The target is the NadR/Ttd14 AAA domain-containing protein from a Chloroflexota bacterium.

Target sequence: MKDDDPARASQPEHTPLIAIVGPCASGKTTLASALRDQGYNARAIAQEHSNIRDLWQKFSHADVLVYLDVSLEGTRERRPAGRFDQERLAIQTKRLGHARQHSDLYIHTDHLRREDVLDYVLAYLGDQQAS

Starting nanobody sequence: QVQLQESGGGLVQAGGSLRLSCAASGTSVSINDMGWYRQAPGKEREFVATIFRIGTLLYADSVKGRFTISRDNAKNTVYLQMNSLKPEDTAVYYCAVDDKAEGGKQYWGQGTQVTVSS

Here is the predicted structure of the unmutated complex.
Amino acid sequence: MKDDDPARASQPEHTPLIAIVGPCASGKTTLASALRDQGYNARAIAQEHSNIRDLWQKFSHADVLVYLDVSLEGTRERRPAGRFDQERLAIQTKRLGHARQHSDLYIHTDHLRREDVLDYVLAYLGDQQAS
Amino acid sequence: QVQLQESGGGLVQAGGSLRLSCAASGTSVSINDMGWYRQAPGKEREFVATIFRIGTLLYADSVKGRFTISRDNAKNTVYLQMNSLKPEDTAVYYCAVDDKAEGGKQYWGQGTQVTVSS
Repeated sequence: MKDDDPARASQPEHTPLIAIVGPCASGKTTLASALRDQGYNARAIAQEHSNIRDLWQKFSHADVLVYLDVSLEGTRERRPAGRFDQERLAIQTKRLGHARQHSDLYIHTDHLRREDVLDYVLAYLGDQQAS
Repeated sequence: QVQLQESGGGLVQAGGSLRLSCAASGTSVSINDMGWYRQAPGKEREFVATIFRIGTLLYADSVKGRFTISRDNAKNTVYLQMNSLKPEDTAVYYCAVDDKAEGGKQYWGQGTQVTVSS
């Protein structure tokens, strides 16, 4: 009875779990939605709102951790009606420290359009498959 | 201290070619994703190309097929070969790195001017 081993070897590709973290207005929800539209299993994790330093790790066994960063100026451009300031960014940055340290892909989003961020992640994911 | 120094810019006729260089110190081009960006007068800085640490390449649509990013690990240098240049490519070109050893801290070069005449 060996048909299970060959059948498992020929099964469709596993869909990697992509966890996305970053401060408010970093674009993590937009990126998660765009990746899901491409067929990836992607989730934005609210690490920036958690005092659990490794929340991103406890609820998902992420195959890829993407960290999206944004400056205070970038945050204000994206959410001008918000009351986000340097103090709130510093608090969120502290909460994100563990995820930042363990990220597989770190992206400064200030100079990138949403399409550029998606293309950056897709190129990275393609590189991982070729490895 | 991470430093990036661009060179190779200049004036060139449309249809011509230039090769830009970005010499890095204080970090290694082999362990980081390295990028080229450009900024035309009166416009926002925009993405041009990235070479990922393990070799995968990404280009902006506006330069695909005309520009090639590469690196020489021994010289700790990243290149941008720019062919079939157009007046719209006129800009200051910047090299950038998100240094993984510092949690993604971003460093930029001073930029090199590329001017494409008709």

Every structure and every effect on binding described here is a computational prediction, not a measurement.

## Round 1

Q: Binder Gly103, in CDR3, only grazes target Arg100 and Tyr106. What does G103T do?

A: The swap is predicted to be neutral, so the starting nanobody remains the parent sequence. Thr103 meets target Thr93, and binder Lys100 reaches target Arg100 and Tyr106, while binder Phe52 loses target Tyr124. These changes may offset one another.

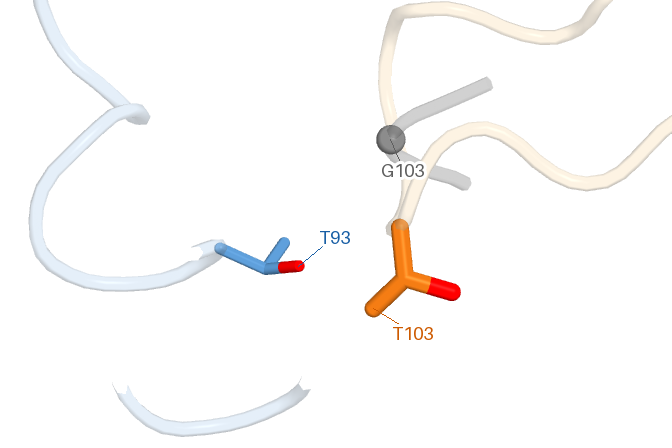
G103T beside target Thr93, with the old binder laid onto the new pose (old side chain gray, new one orange, target residues blue). Here and below, any dashes link polar atoms that lie close in one sampled model; some don't hold up in repeat predictions, and the text doesn't count them.

## Round 2

Q: In the binder's CDR2, Phe52 rests against target Tyr120, Ala123 and Tyr124, and Leu58 against target Asp119, Tyr120 and Ala123. How does F52W/L58F fare?

A: It is expected to reduce affinity and is dropped. The variant cannot be placed reliably on the target. Larger rings may crowd this target helix, though neither swap can be blamed alone.

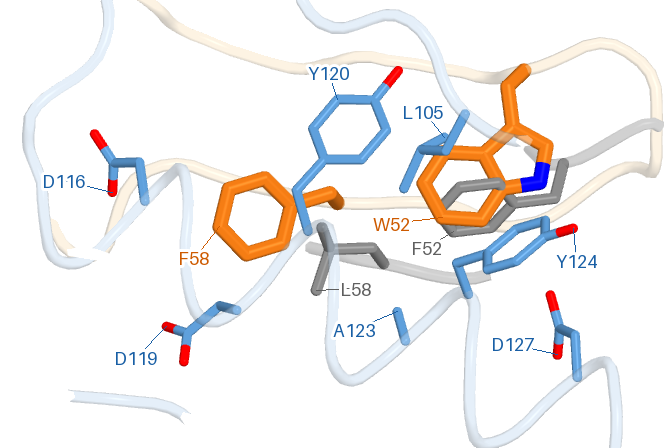
F52W/L58F among target residues including Asp119, Tyr120, Ala123 and Tyr124.

## Round 3

Q: L58G removes the binder side chain that lies against target Asp119, Tyr120 and Ala123. What follows?

A: Binding is predicted to diminish, and Leu58 stays. No dependable binding geometry emerges. Glycine probably leaves this part of the helix uncovered and may also loosen the binder's backbone.

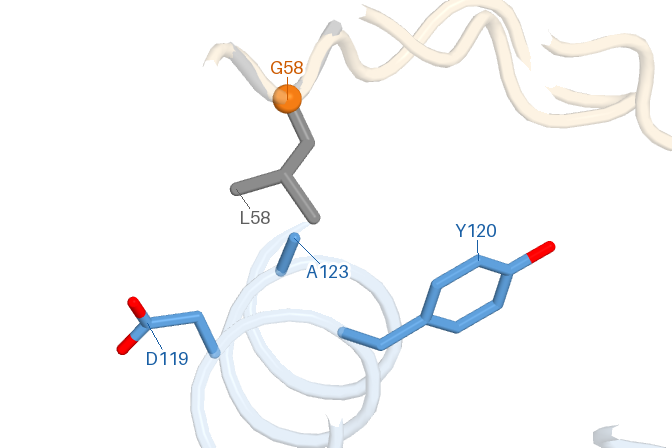
L58G laid onto the earlier pose, with target Asp119, Tyr120 and Ala123.

## Round 4

Q: Binder Ile54, in CDR2, touches target Asp127, while binder Leu58 touches target Asp119, Tyr120 and Ala123. What is the effect of I54Y/L58W?

A: The pair is predicted to be deleterious and is not kept. The complex is too uncertain to assign contacts. Aromatic bulk may fit poorly at either position or at both.

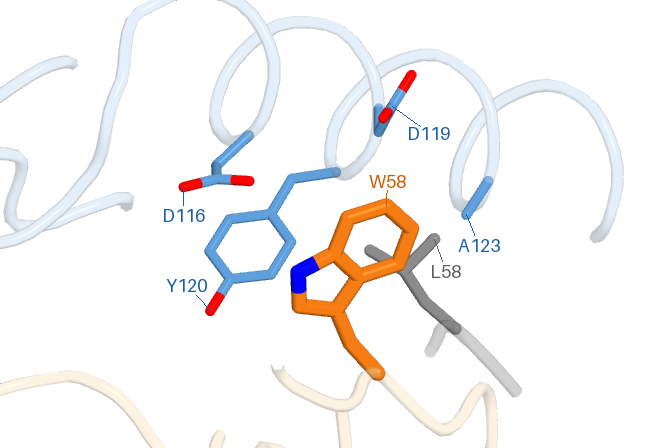
L58W with target Asp116, Asp119, Tyr120 and Ala123.

## Round 5

Q: Binder Thr56, in CDR2, sits against target Asp127 and hydrogen-bonds to it. What happens with T56I?

A: This swap is expected to reduce affinity, so Thr56 remains. The binder's placement becomes uncertain. Isoleucine is branched like threonine but larger and without a hydroxyl, which suggests that this site prefers a small hydrogen-bonding side chain.

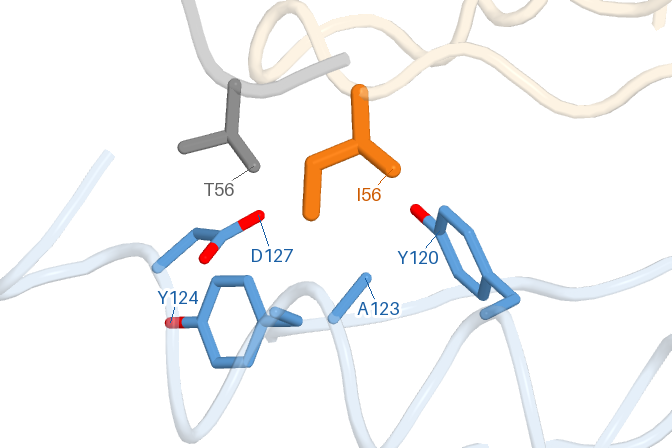
T56I with target Tyr120, Ala123, Tyr124 and Asp127.

## Round 6

Q: Binder Gln106, in CDR3, leans on target His108. Does Q106R change anything?

A: The predicted effect is neutral, and the parent sequence stands. Arg106 still touches His108. Binder Asp61 gains a salt bridge to target Arg113, but binder Phe52 and Leu58 lose target Tyr124 and Ala123, respectively, in what may be an even trade.

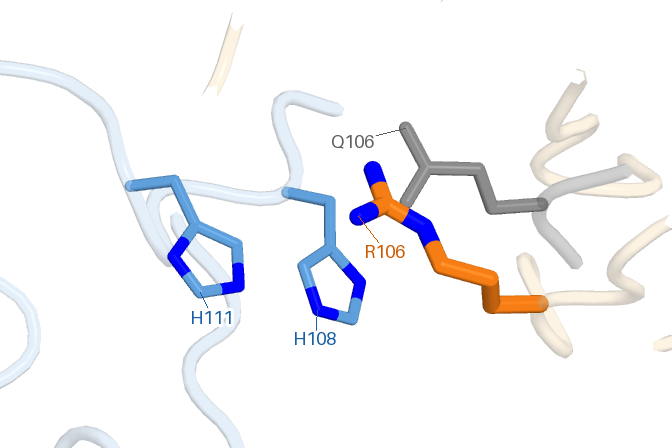
Q106R with target His108 and His111.

## Round 7

Q: Two binder CDR3 residues meet target His108: Asp98 by packing, and Gly104 through a backbone hydrogen bond. What does D98H/G104L do?

A: Together the swaps are predicted to diminish binding, and both are discarded. There is no trustworthy arrangement to inspect. Either could disturb how the loop meets the target strand carrying His108, and their effects cannot be separated.

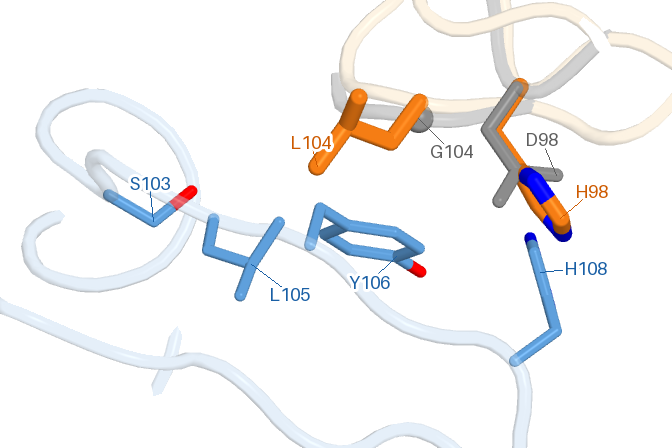
D98H/G104L laid onto the earlier pose, with target Ser103, Leu105, Tyr106 and His108.

## Round 8

Q: Binder Phe52 contacts target Tyr120, Ala123 and Tyr124, while binder Gly103 skims target Arg100 and Tyr106. How does F52I/G103Y compare with the parent sequence?

A: It is predicted to be deleterious and is set aside. The new contacts are unresolved. Losing the ring at position 52 is a plausible cause, but so is placing a large side chain in a flexible part of CDR3.

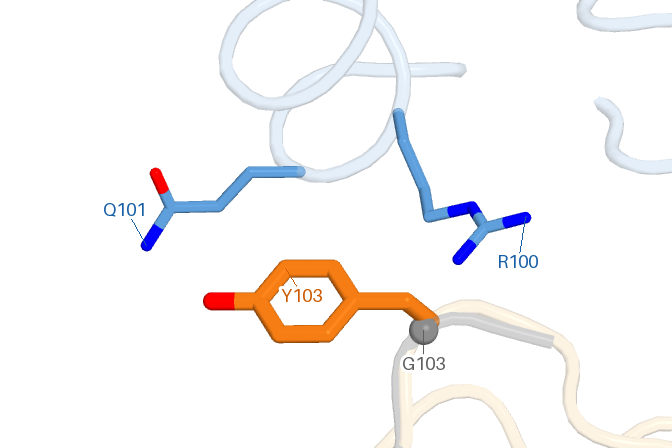
G103Y laid onto the earlier pose, with target Arg100 and Gln101.

## Round 9

Q: Binder Thr50, in CDR2, lies against target Tyr120. What comes of T50L?

A: Affinity is expected to stay about the same, and Thr50 is retained. Leu50 only brushes target Leu112. Binder Asp33 gains a hydrogen bond to Tyr120, perhaps compensating as binder Phe52 loses target Tyr124 and binder Leu58 loses target Ala123.

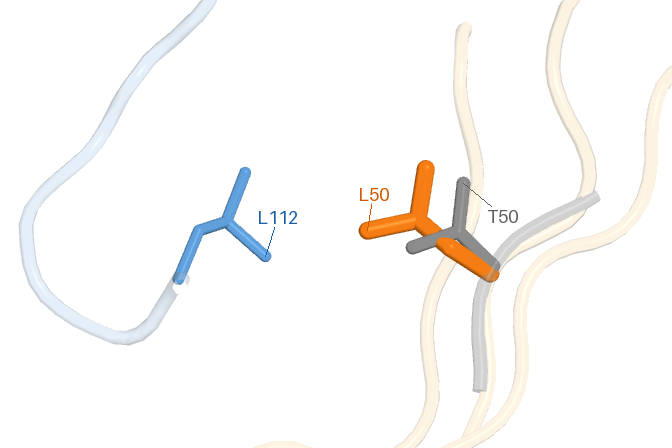
T50L beside target Leu112, with the old binder laid onto the new pose.

## Round 10

Q: Binder Thr56 touches and hydrogen-bonds to target Asp127. What happens with T56S?

A: The swap is predicted to be neutral and is not adopted. Ser56 keeps both interactions, and binder Lys100 gains a hydrogen bond to the backbone of target Ser103. Taken with T56I, this suggests that the hydroxyl matters more than the methyl group.

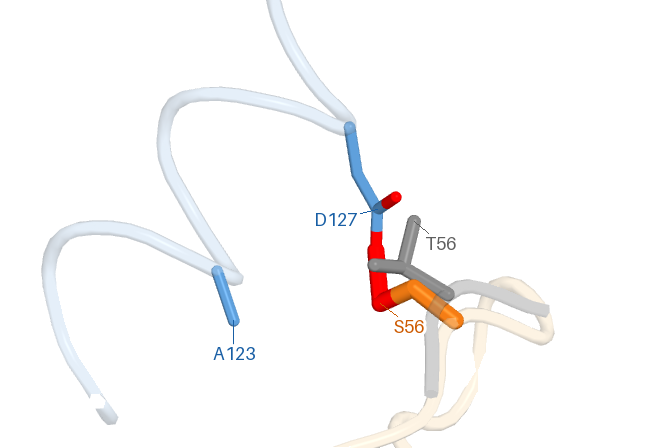
T56S with target Ala123 and Asp127.

## Round 11

Q: Binder Asp33, in CDR1, makes only glancing contact with target Leu105 and Tyr120. What is the effect of D33W?

A: Tryptophan is expected to reduce affinity, so Asp33 stays. The variant has no well-defined position on the target. The indole may be too large here, or the aspartate's polar group may be missed.

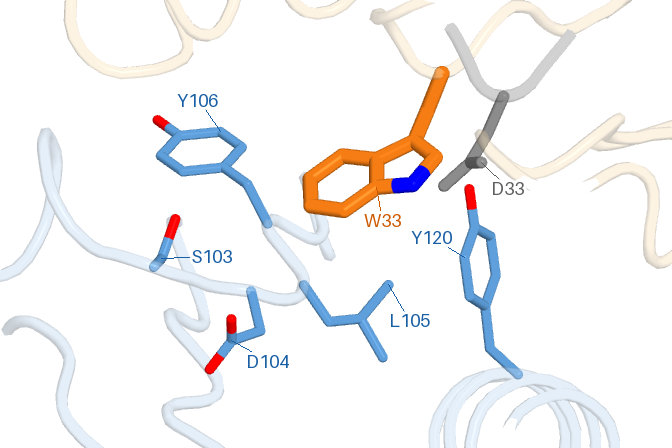
D33W with target Ser103, Asp104, Leu105, Tyr106 and Tyr120.

## Round 12

Q: Binder Gly104 hydrogen-bonds through its backbone to target His108. How does G104H fare?

A: It is predicted to be beneficial and joins the parent sequence. The His104 backbone bonds to target Arg100 instead, and the residue nestles against target Arg100 and Tyr106. A ring offers packing surface that glycine lacks, which probably outweighs binder Phe52 and Leu58 losing target Tyr124 and Ala123. The earlier leucine here came with D98H, so it did not show that glycine is required.

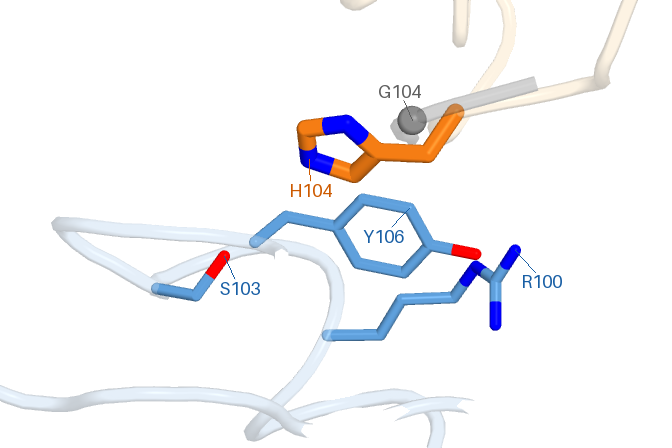
G104H with target Arg100, Ser103 and Tyr106.

## Round 13

Q: In the new parent sequence, binder Asp33 hydrogen-bonds to target Tyr120. What does D33N do?

A: It is predicted to diminish binding and is dropped. Asn33 loses that bond and only grazes target Leu105, Tyr106 and Tyr120, although binder Phe52 and Thr56 regain target Tyr124 and Asp127, respectively. A carboxylate is probably a better acceptor for the tyrosine hydroxyl than a neutral amide.

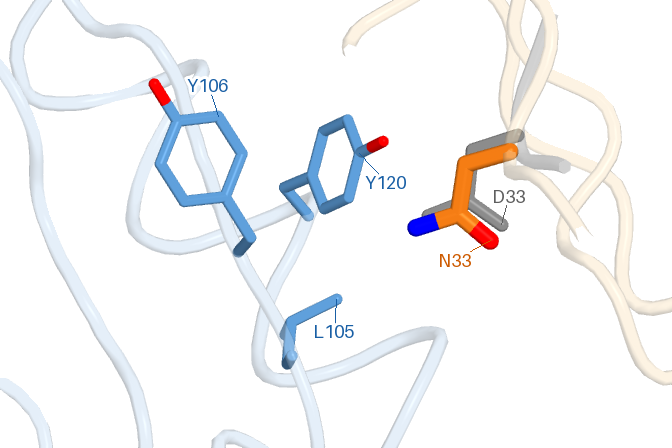
D33N with target Leu105, Tyr106 and Tyr120.

## Round 14

Q: Binder Thr50 touches target Tyr120, and binder Leu58 now touches target Asp119 and Tyr120. What follows from T50P/L58G?

A: The pair is expected to reduce affinity sharply, and neither swap is kept. No reliable complex emerges. L58G was already unfavorable alone, and proline may add to the cost by distorting the binder strand leading into the CDR2 loop.

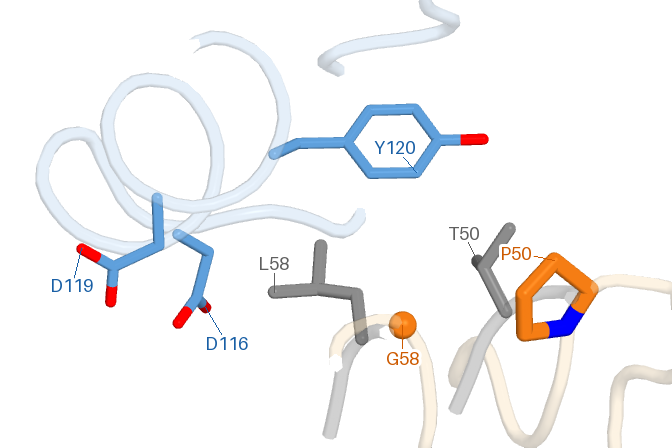
T50P/L58G with target Asp116, Asp119 and Tyr120.

## Round 15

Q: In the binder's CDR3, Lys100 has no consistent target partner, and Gln106 rests on target His108. What comes of K100R/Q106S?

A: The pair is predicted to boost binding, and both swaps carry forward. Binder Arg100 hydrogen-bonds to the backbone of target Ser103 and Asp104, while Ser106 hardly reaches His108. Binder Phe52 gains target Leu105 and Tyr124, and binder Arg53 bonds to Tyr124. Binder Glu44 no longer sits near the like-charged target Glu77, and binder Thr56 loses target Ala123. Arginine's several hydrogen-bond donors suit exposed backbone carbonyls and may explain the gain, but neither swap is tested alone.

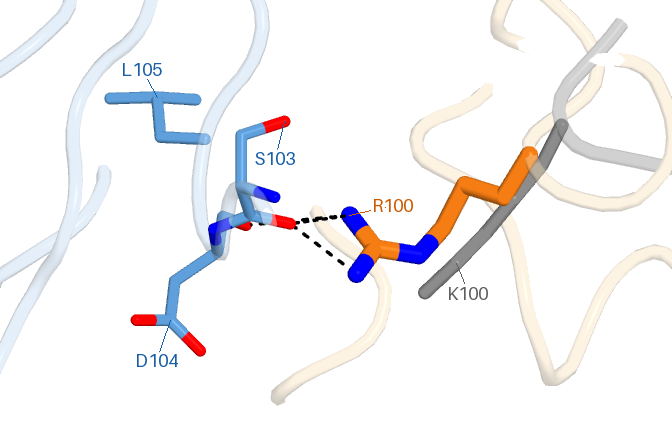
K100R with target Ser103, Asp104 and Leu105.

## Round 16

Q: Binder Leu58 currently lies against target Asp119, Tyr120 and Ala123. What is the effect of L58R?

A: It is expected to enhance affinity greatly and enters the parent sequence. Arg58 keeps contact with Tyr120 and Ala123, and binder Asp98 gains a hydrogen bond to target His108. Hydrogen bonds are lost from binder Thr50 to target Tyr120, and from binder Arg53 to target Tyr124 and the Asp104 backbone.

These contacts do not explain so large a gain. Arginine's long stem may stand in for leucine while its charge complements the nearby acidic target surface, although no salt bridge from Arg58 appears.

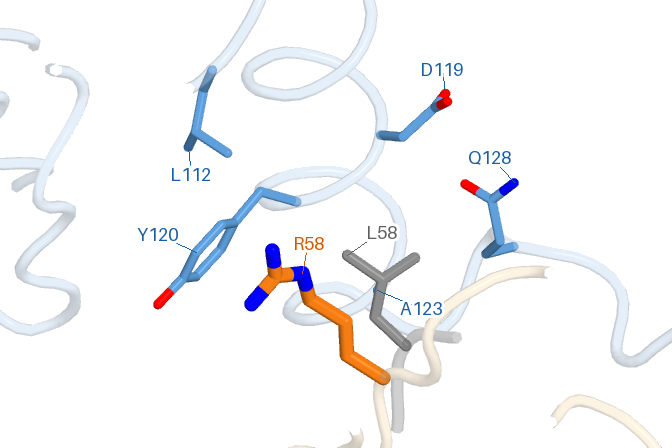
L58R with target Leu112, Asp119, Tyr120, Ala123 and Gln128.

## Round 17

Q: Binder Phe52 now sits among target Leu105, Tyr120, Ala123 and Tyr124. How does F52S fare?

A: It is predicted to be strongly deleterious, so Phe52 stays. The binding geometry is no longer clear. Small, polar serine probably cannot cover the hydrophobic patch between the target's strand and helix.

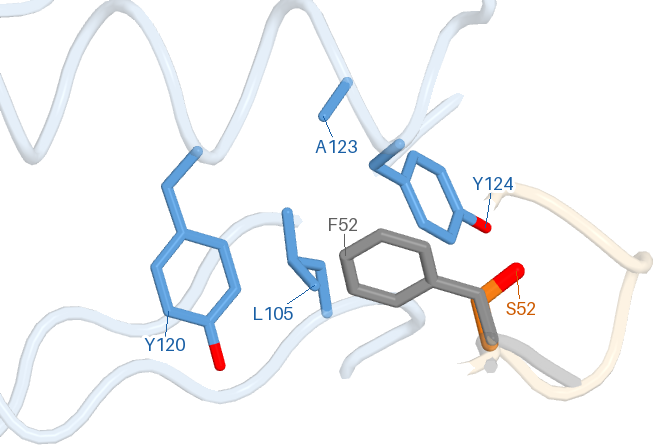
F52S laid onto the earlier pose, with target Leu105, Tyr120, Ala123 and Tyr124.

## Round 18

Q: Binder Arg58 touches target Tyr120 and Ala123. Binder Arg100 hydrogen-bonds through its backbone to target Gln101 and through its side chain to the backbone of target Ser103. What does R58Y/R100P do?

A: Binding is predicted to diminish, and both arginines remain. Tyr58 covers target Asp119, Tyr120 and Ala123, but Pro100 has no lasting contact, and binder Arg53 loses a salt bridge to target Asp104. In the binder framework, Tyr37 gains target His111, and Phe47 gains target Leu112 and Tyr120. The cost may come from proline's inability to donate hydrogen bonds, from the lost positive charges, or from both.

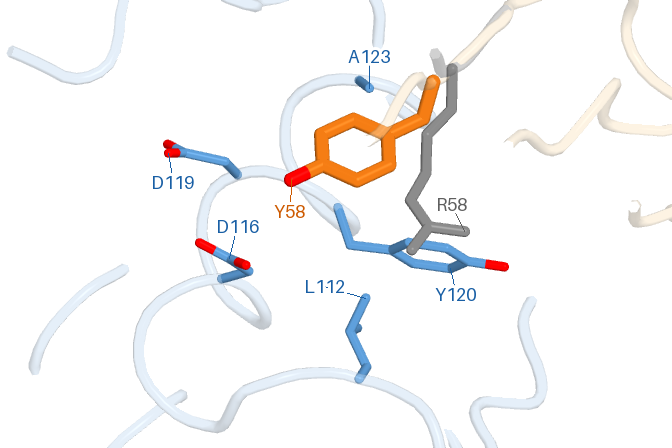
R58Y with target Leu112, Asp116, Asp119, Tyr120 and Ala123.

## What the predictions favor

The best design carries L58R/K100R/G104H/Q106S. Its interface is modelled with confidence, and it is predicted to bind far better than the starting nanobody.

Final sequence: QVQLQESGGGLVQAGGSLRLSCAASGTSVSINDMGWYRQAPGKEREFVATIFRIGTLRYADSVKGRFTISRDNAKNTVYLQMNSLKPEDTAVYYCAVDDRAEGHKSYWGQGTQVTVSS

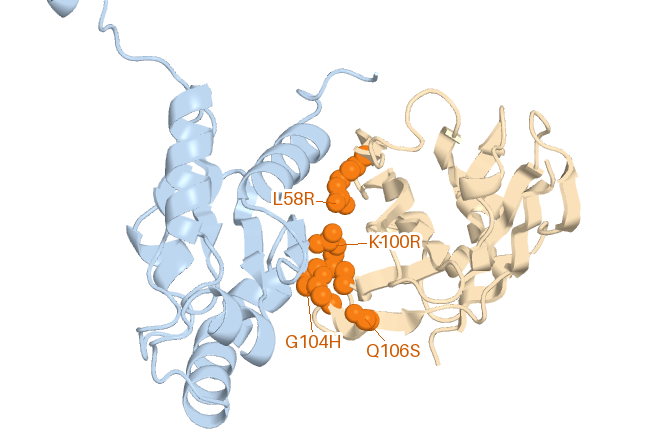
The final complex, with the target pale blue, the binder pale orange and side chains that differ from the start as orange spheres.

Against the target helix bearing Tyr120, Ala123 and Tyr124, the predictions favor a CDR2 with phenylalanine at 52, arginine at 58 and a small hydroxyl-bearing residue at 56. In the final model, binder Ile54 and Thr56 both lean on target Tyr124, with Thr56 bonding to its backbone, and binder Arg53 forms a salt bridge with target Asp104.

Along the target stretch from Arg100 to His108, they favor a CDR3 that combines hydrogen bonding with packing. Binder His104 lies against target Arg100 and Tyr106 and bonds to target Ser103 and the Arg100 backbone. Binder Asp98 touches target Tyr106 and bonds to His108. Binder Arg100, favored together with Ser106, bonds to target Gln101 and the Ser103 backbone.

The predictions argue against shrinking binder position 52 to serine or 58 to glycine, placing isoleucine at 56, or replacing Asp33 with asparagine or tryptophan. Added aromatic bulk in CDR2 and proline at binder positions 50 or 100 also look unfavorable, though that evidence comes only from paired swaps.